# Shaping a minibinder against a YjbQ family protein

Our target is a YjbQ family protein from Actinomycetota, or possibly one domain of it.

Target sequence: MEDSPRPPGRWSTTATEVPAVTSVEIPYSIACALPSLTVIDITNDVSHELARNGHRDGIAYISPADESGIVRVNEREMGFFEDLEDLLERLVPLAVGDRERLVRFLVGPRTEQIPFRDAELCLGTWQRVLLLGFDGSTPGGWTLTTVG

The site combines acidic helical residues, including E82, E85, D86 and E89, with loops around P35, L94 and D135. We approach it with a 72-residue minibinder, whose first two helices make the contacts.

Starting design: LTERRERKIKRYADLLNKLAKEGNEPTLKRVVKVLDNMAKQNPEALERILEYLSPEGRKAYEKLREELKRQQ

Computed backbone of the complex, before any changes:
């Protein structure tokens, strides 16, 4: 009989089928803003959306909604972000041409990949899911895509 | 304000003044755009930066800020 793309148990019953991917665009929640680096802790919003989707186990892909942002996992510690801001300014001074592209490349990939089990993100004790904006930009939002 | 933040404020003002004196309008535009975005989240820092600007720097800043507003 035909299997439907539903919670992981139903998807895994047909090993040859491509896992269903769920994508949701969610307005961000502003938790912290720095003069030239914007840090938004979206952990609780992502966790709530994950729980609403009904998926129990899998991998959560969390991406910025537009090109202005980057999603990273890190401890939410202000001293670290102040140091990061100073480091980026030293590596790519404000006067450098193509600064925005260089900064995005240095910070890394735009999307985070986080395993989840029992509808909970597998994060370290103090790790948060952070939506980052650069040079005073506020990212427009983020998306959640689940595989599993 | 922390000593770290005040040093950054002075560096930004010095950069604006230098670029305005050199007539480097393309680079000055990029810096003004960053500062304008910063003001949306931290207007006090921008005000501090403007306090350190020379008359030439201030005039250049205001001109370019108006140009950026027309592109909304």
């Amino acid at each position: 009989m035909e299997d439907s793309p539903r919670p992981p148990g139903r998807w895994s019953t047909t090993a040859t089928e491509v896992p269903a991917v769920t994508s949701v665009e969610i307005p961000y929640s502003i938790a912290c803003a720095l003069p030239s680096l914007t840090v938004i802790d979206i952990t609780n919003d992502v966790s709530h959306e994950l729980a609403r989707n009904g998926h129990r186990d899998g991998i959560a892909y969390i991406s910025p909604a537009d090109e202005s942002g980057i999603v990273r996992v890190n401890e939410r510690e202000m001293g670290f972000f102040e140091d990061l801001e100073d480091l980026l300014e030293r590596l790519v001074p404000l006067a450098v041409g193509d600064r925005e592209r260089l900064v995005r490349f240095l910070v890394g990939p735009r999307t985070e990949q986080i395993p989840f089990r029992d509808a909970e993100l597998c994060l370290g004790t103090w790790q948060r899911v952070l939506l980052l904006g650069f040079d005073g930009s506020t990212p427009g939002g983020w998306t959640l895509t689940t595989v599993g | 304000l922390t000593e770290r933040r005040e040093r950054k404020i002075k560096r930004y003002a010095d950069l604006l003044n230098k670029l305005a004196k050199e007539g480097n309008e393309p680079t000055l535009k990029r810096v003004v755009k960053v500062l304008d975005n910063m003001a949306k989240q931290n207007p006090e820092a921008l005000e501090r930066i403007l306090e350190y600007l020379s008359p030439e720097g201030r005039k250049a800043y205001e001109k370019l800020r108006e140009e950026l507003k027309r592109q909304q």

Every structure here is a computed model, and every binding effect is predicted from those models rather than measured. In each round, a script mutates the best design so far, which we call the incumbent.

## Round 1: Positions 19, 27 and 61

We begin with L to A at position 19, T to I at position 27 and Y to F at position 61. Of these binder residues, only T27, in helix 2, steadily touches the target, at A95.

The modelled interface improves, and all three mutations carry forward. I27 still rests against A95, but the pose shifts: binder Y12 now hydrogen-bonds to target E89, and binder R30 trades the backbone of A95 for that of L94 and V96. A nonpolar residue plausibly suits A95, though we cannot credit any single mutation.

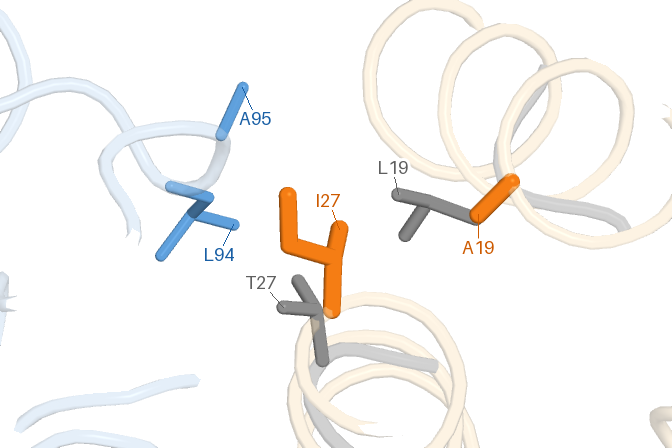
T to I at position 27 and L to A at position 19 near target L94 and A95, with the old binder overlaid on the new pose, old side chains gray, new ones orange and target residues blue. Here and below, any dashes link polar atoms that lie close in one sampled model; some don't hold up in repeat predictions, and the text doesn't count them.

## Round 2: Position 34

Next comes V to T at position 34, where the helix 2 valine lies against target P35 and S36.

This variant is expected to be a weaker binder. Threonine keeps the same neighbors, so contacts alone don't explain it. Perhaps replacing a methyl with a hydroxyl puts a polar group where it finds no partner.

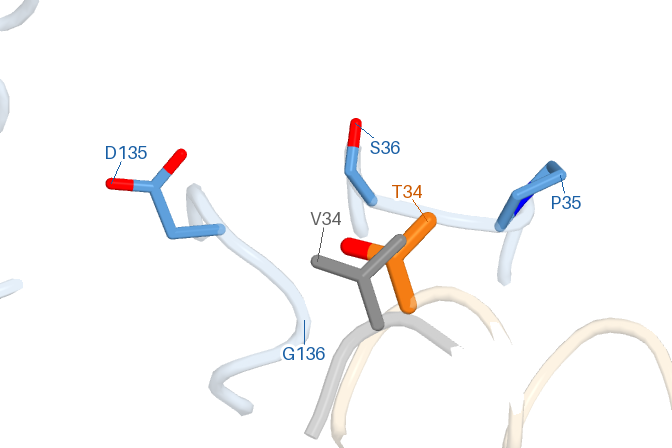
V to T at position 34, with target P35, S36, D135 and G136.

## Round 3: Positions 8, 15 and 34

Now take K to E at position 8, L to I at position 15 and V to M at position 34. In helix 1, K8 forms salt bridges with target E85 and D86, and L15 touches L94 and A95. V34 meets P35 and S36.

The combination is predicted to be deleterious. M34 reaches further, to L94 and D135, while I15 loses A95. E8 touches P35 but brings negative charge close to E85 and D86. That repulsion is a likely culprit, although it isn't tested alone.

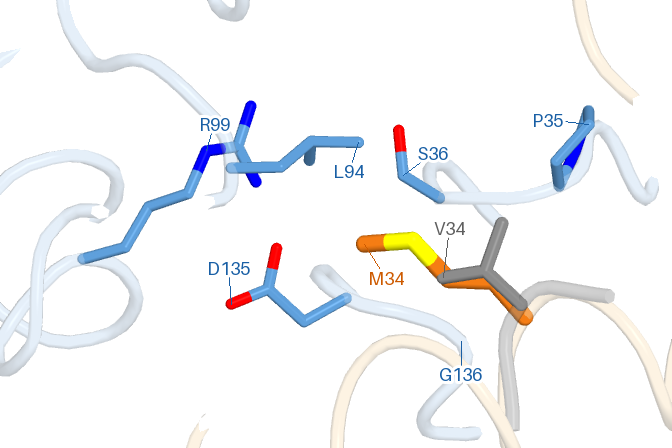
V to M at position 34, with target P35, S36, L94 and D135.

## Round 4: Position 30

Consider R to L at position 30. This helix 2 arginine hydrogen-bonds to the target backbone at L94, V96 and G97, leans against R99 and forms a salt bridge with D135.

We get a large predicted loss. Leucine touches L94 and D135, but its side chain has neither charge nor hydrogen-bond donors. The loop's backbone carbonyls probably need the donors that arginine supplies.

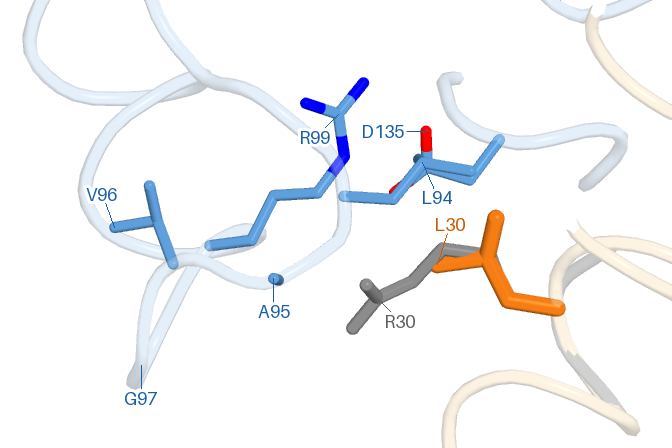
R to L at position 30, with target L94, V96, G97, R99 and D135.

## Round 5: Position 27

We try I to M at position 27, where isoleucine sits against target A95.

The mutation is predicted to be neutral, so the incumbent stays. Methionine touches L94 as well as A95, while binder R30 switches its salt bridge from D135 to E100. The extra reach brings no evident benefit.

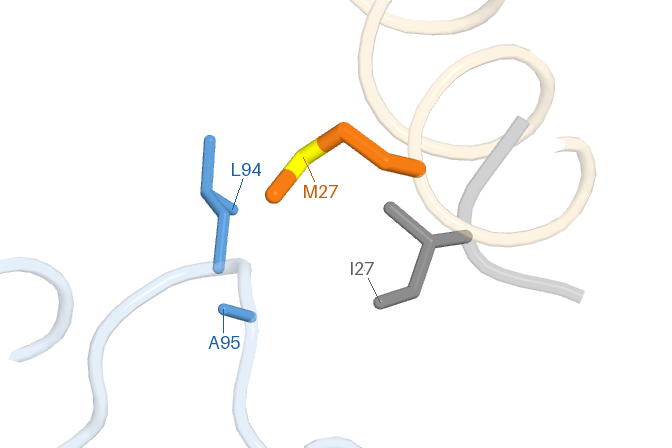
I to M at position 27, with target L94 and A95.

## Round 6: Position 27

The same contact with target A95 now faces an aromatic ring: I to F at position 27.

Expected affinity is essentially unchanged, and we keep isoleucine. Phenylalanine also spans L94 and A95, suggesting that this spot has room for bulk without rewarding it.

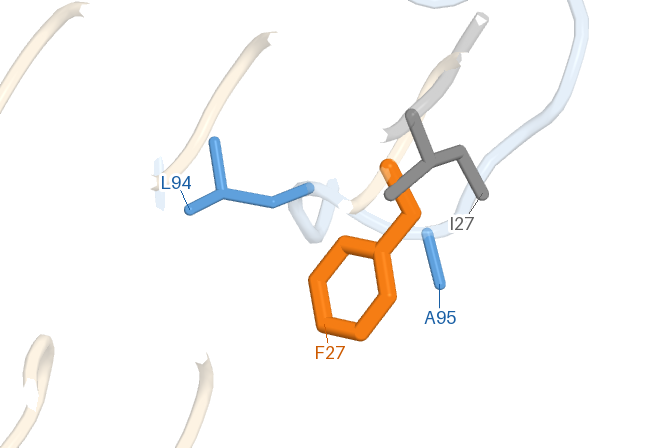
I to F at position 27, with target L94 and A95.

## Round 7: Position 69

Over in helix 4, we make K to R at position 69. The lysine has no lasting contact with the target.

The result is a predicted gain, and this becomes the incumbent. R69 makes no steady contact either, though binder R30 now also lies against target L94. Any effect is presumably indirect, and the contacts don't reveal its cause.

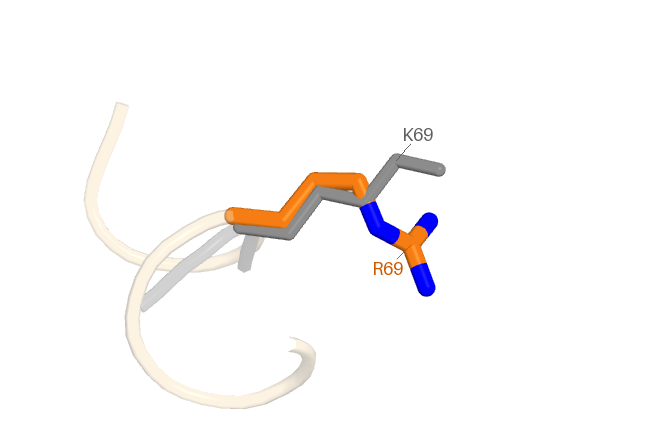
K to R at position 69, with no target residue near enough to draw.

## Round 8: Position 27

We return to the isoleucine beside target A95, with I to L at position 27.

This mutation is expected to reduce affinity. Leucine touches L94 and A95, just as methionine and phenylalanine do without penalty. The contacts leave that difference unexplained, so we shouldn't assume hydrophobic residues are interchangeable here.

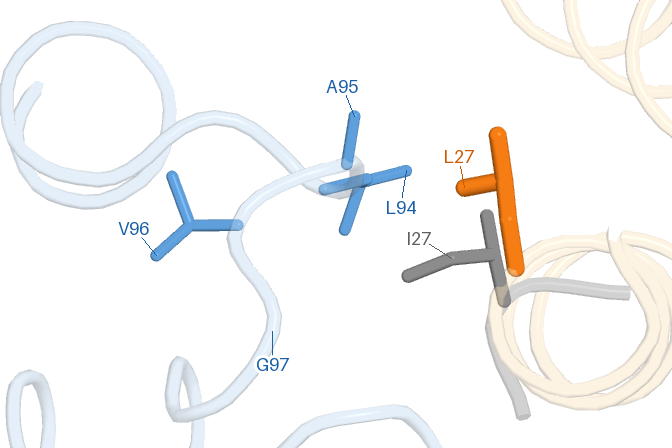
I to L at position 27, with target L94, A95, V96 and G97.

## Round 9: Positions 5, 30 and 41

Here we have R to M at position 5, R to W at position 30 and Q to F at position 41. Binder R5, in helix 1, hydrogen-bonds to the backbone of target A33, which Q41 grazes from helix 2. R30 holds the L94 to G97 backbone and pairs with D135.

The modelled interface deteriorates sharply. M5 meets P35, F41 meets A33 and W30 hydrogen-bonds to D135, but both arginines' backbone hydrogen bonds disappear. This fits round 4, although the cost could be shared among the mutations.

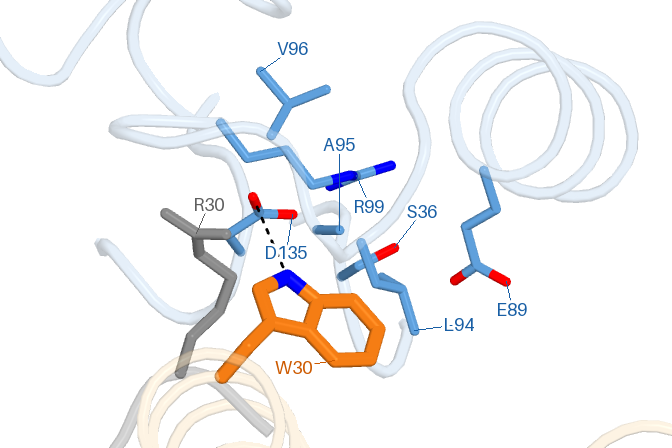
R to W at position 30, with target L94, V96, R99 and D135.

## Round 10: Positions 11, 27 and 30

Now we combine R to V at position 11, I to L at position 27 and R to E at position 30. R11, in helix 1, forms a salt bridge with target E89; I27 touches A95; and R30 grips the neighboring backbone and D135.

A weaker binder is expected, and its pose is different. V11 meets target P115 and C122, L27 meets G58, V147 and G148, and E30 hydrogen-bonds to the target's Y61. Removing positive charge may disfavor the acidic site, but these relocated contacts say little about each mutation's fit there.

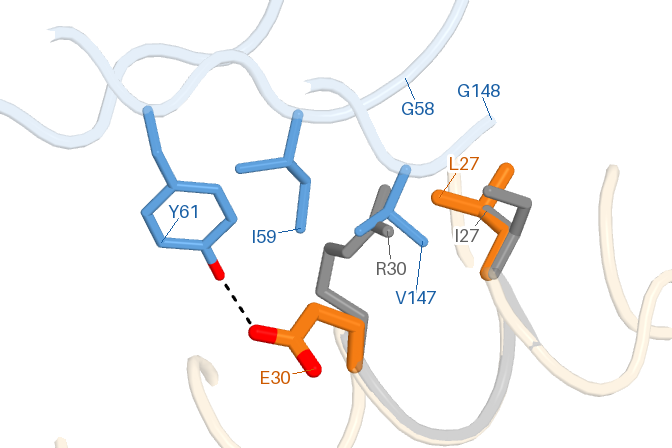
R to E at position 30 and I to L at position 27, with the old binder overlaid on the new pose near target G58, I59, Y61, V147 and G148.

## Round 11: Positions 4, 8 and 34

Next are R to K at position 4, K to S at position 8 and V to S at position 34. In helix 1, R4 forms salt bridges with target E82, D83 and D86 and hydrogen-bonds to the E82 backbone. K8 pairs with E85 and D86, and V34 touches P35 and S36.

Together they are predicted to be strongly deleterious. K4 still touches E82 but keeps only the D83 salt bridge. S8 hydrogen-bonds to E89, and S34 to the P35 backbone. These bonds probably cannot replace the lost charge pairing, though no mutation is isolated.

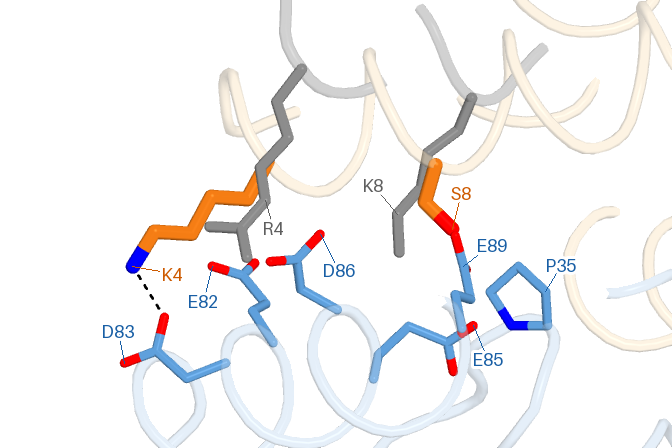
R to K at position 4 and K to S at position 8, with target E82, D83, E85, D86 and E89.

## Round 12: Position 11

What about R to Q at position 11, where arginine forms a salt bridge with target E89?

The mutation is expected to enhance affinity, and we carry it forward. Q11 only brushes E89. Binder K8 moves from E85 to E89 and touches P35, while R4 leaves its E82 and D83 salt bridges for E85. The remaining charges may pair more comfortably, but K8 also reaches E89 in some losing variants, so that contact alone is no explanation.

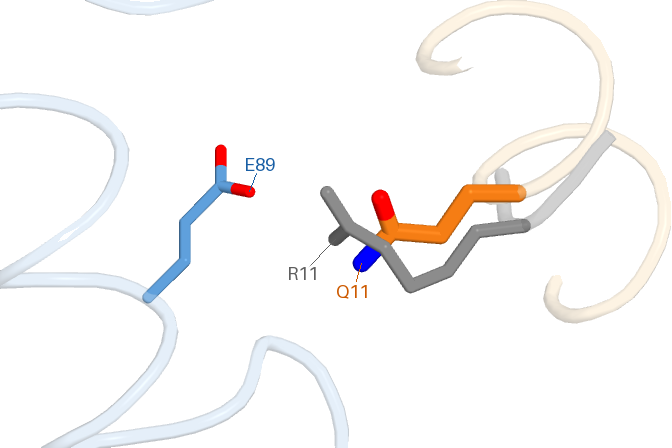
R to Q at position 11, with target E89.

## Round 13: Position 4

We make the same exchange further up helix 1: R to Q at position 4. This arginine lies against target E82, hydrogen-bonds to its backbone and pairs with E85 and D86.

The variant is expected to be a much weaker binder. Glutamine retains only a glancing contact with D86. Being shorter and uncharged, it apparently cannot span the acidic patch.

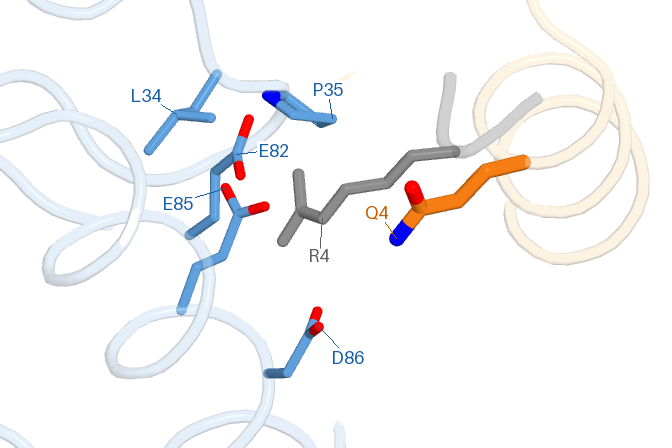
R to Q at position 4, with target E82, E85 and D86.

## Round 14: Position 12

Now comes Y to A at position 12. This helix 1 tyrosine nestles against target P35, E89 and L94, and hydrogen-bonds to E89.

The predicted loss is large. Alanine makes no steady contact, so we likely lose both the ring's nonpolar packing and the hydroxyl's hydrogen bond.

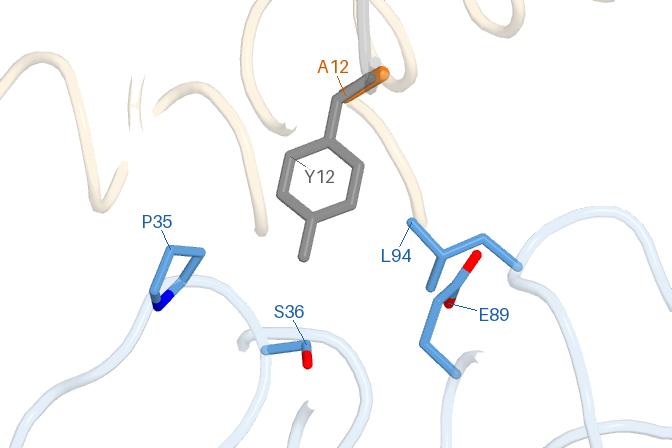
Y to A at position 12, with target P35, E89 and L94.

## Round 15: Position 12

We also try Y to R at position 12, replacing the same contacts with target P35, E89 and L94.

The modelled interface deteriorates badly. Arginine gains salt bridges with E85 and E89 but leaves P35 and L94. Alongside alanine, this suggests that the position needs the ring's packing, and that charge is no substitute.

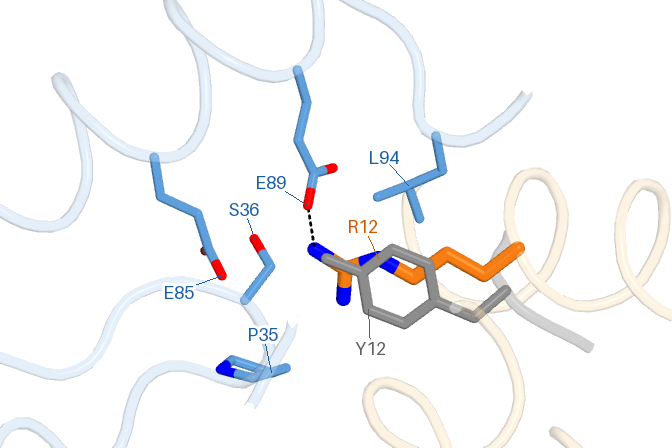
Y to R at position 12, with target P35, E85, E89 and L94.

## Round 16: Position 15

We turn to L to M at position 15, where leucine touches target L94.

There is no appreciable predicted change, and the incumbent stands. Methionine keeps the L94 contact, so either nonpolar side chain seems adequate.

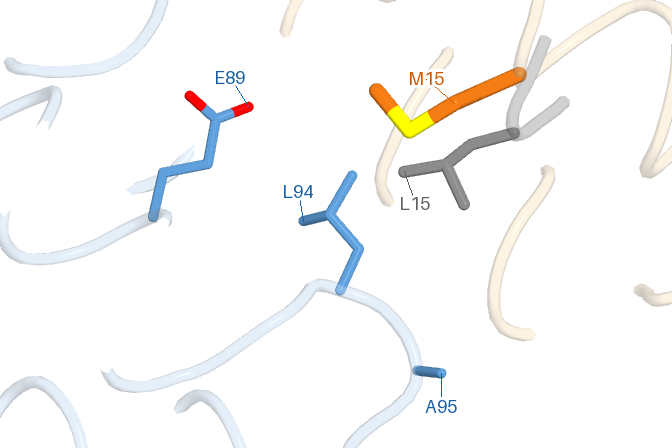
L to M at position 15, with target E89, L94 and A95.

## What the target wants

The best design comes from round 12 and is expected to be a much stronger binder than the start, with a confidently modelled interface. It carries A19, I27 and F61 from round 1, R69 from round 7, and Q11.

Final design: LTERRERKIKQYADLLNKAAKEGNEPILKRVVKVLDNMAKQNPEALERILEYLSPEGRKAFEKLREELRRQQ

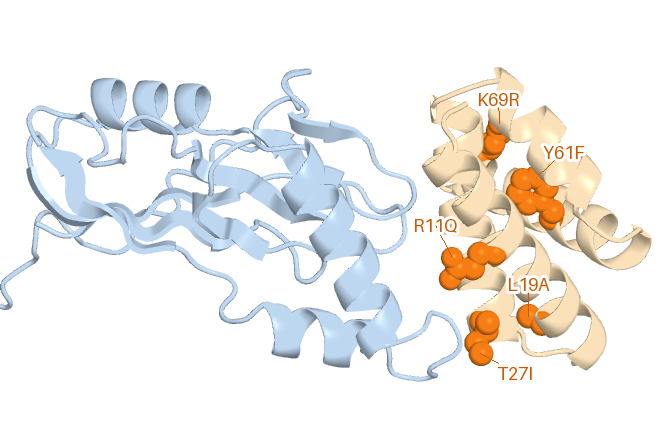
The final complex, with the target pale blue, the binder pale orange and side chains that differ from the start as orange spheres.

The predictions favor a binder built around R4, Y12 and R30. R4 supplies a long, positive side chain for target E85 and D86. Y12 lays a ring against P35 and L94 while hydrogen-bonding to E89. R30 donates hydrogen bonds to the backbone of L94, V96 and G97.

Around these, they favor nonpolar residues: leucine or methionine at binder position 15, isoleucine, methionine or phenylalanine at 27, and valine at 34. Lysine at 8 looks worth keeping, although it changes only in combinations, and glutamine is preferred to arginine at 11.

They disfavor leucine at 27, threonine at 34, probably negative charge facing the acidic helix, and above all the replacements tried for R4, Y12 and R30.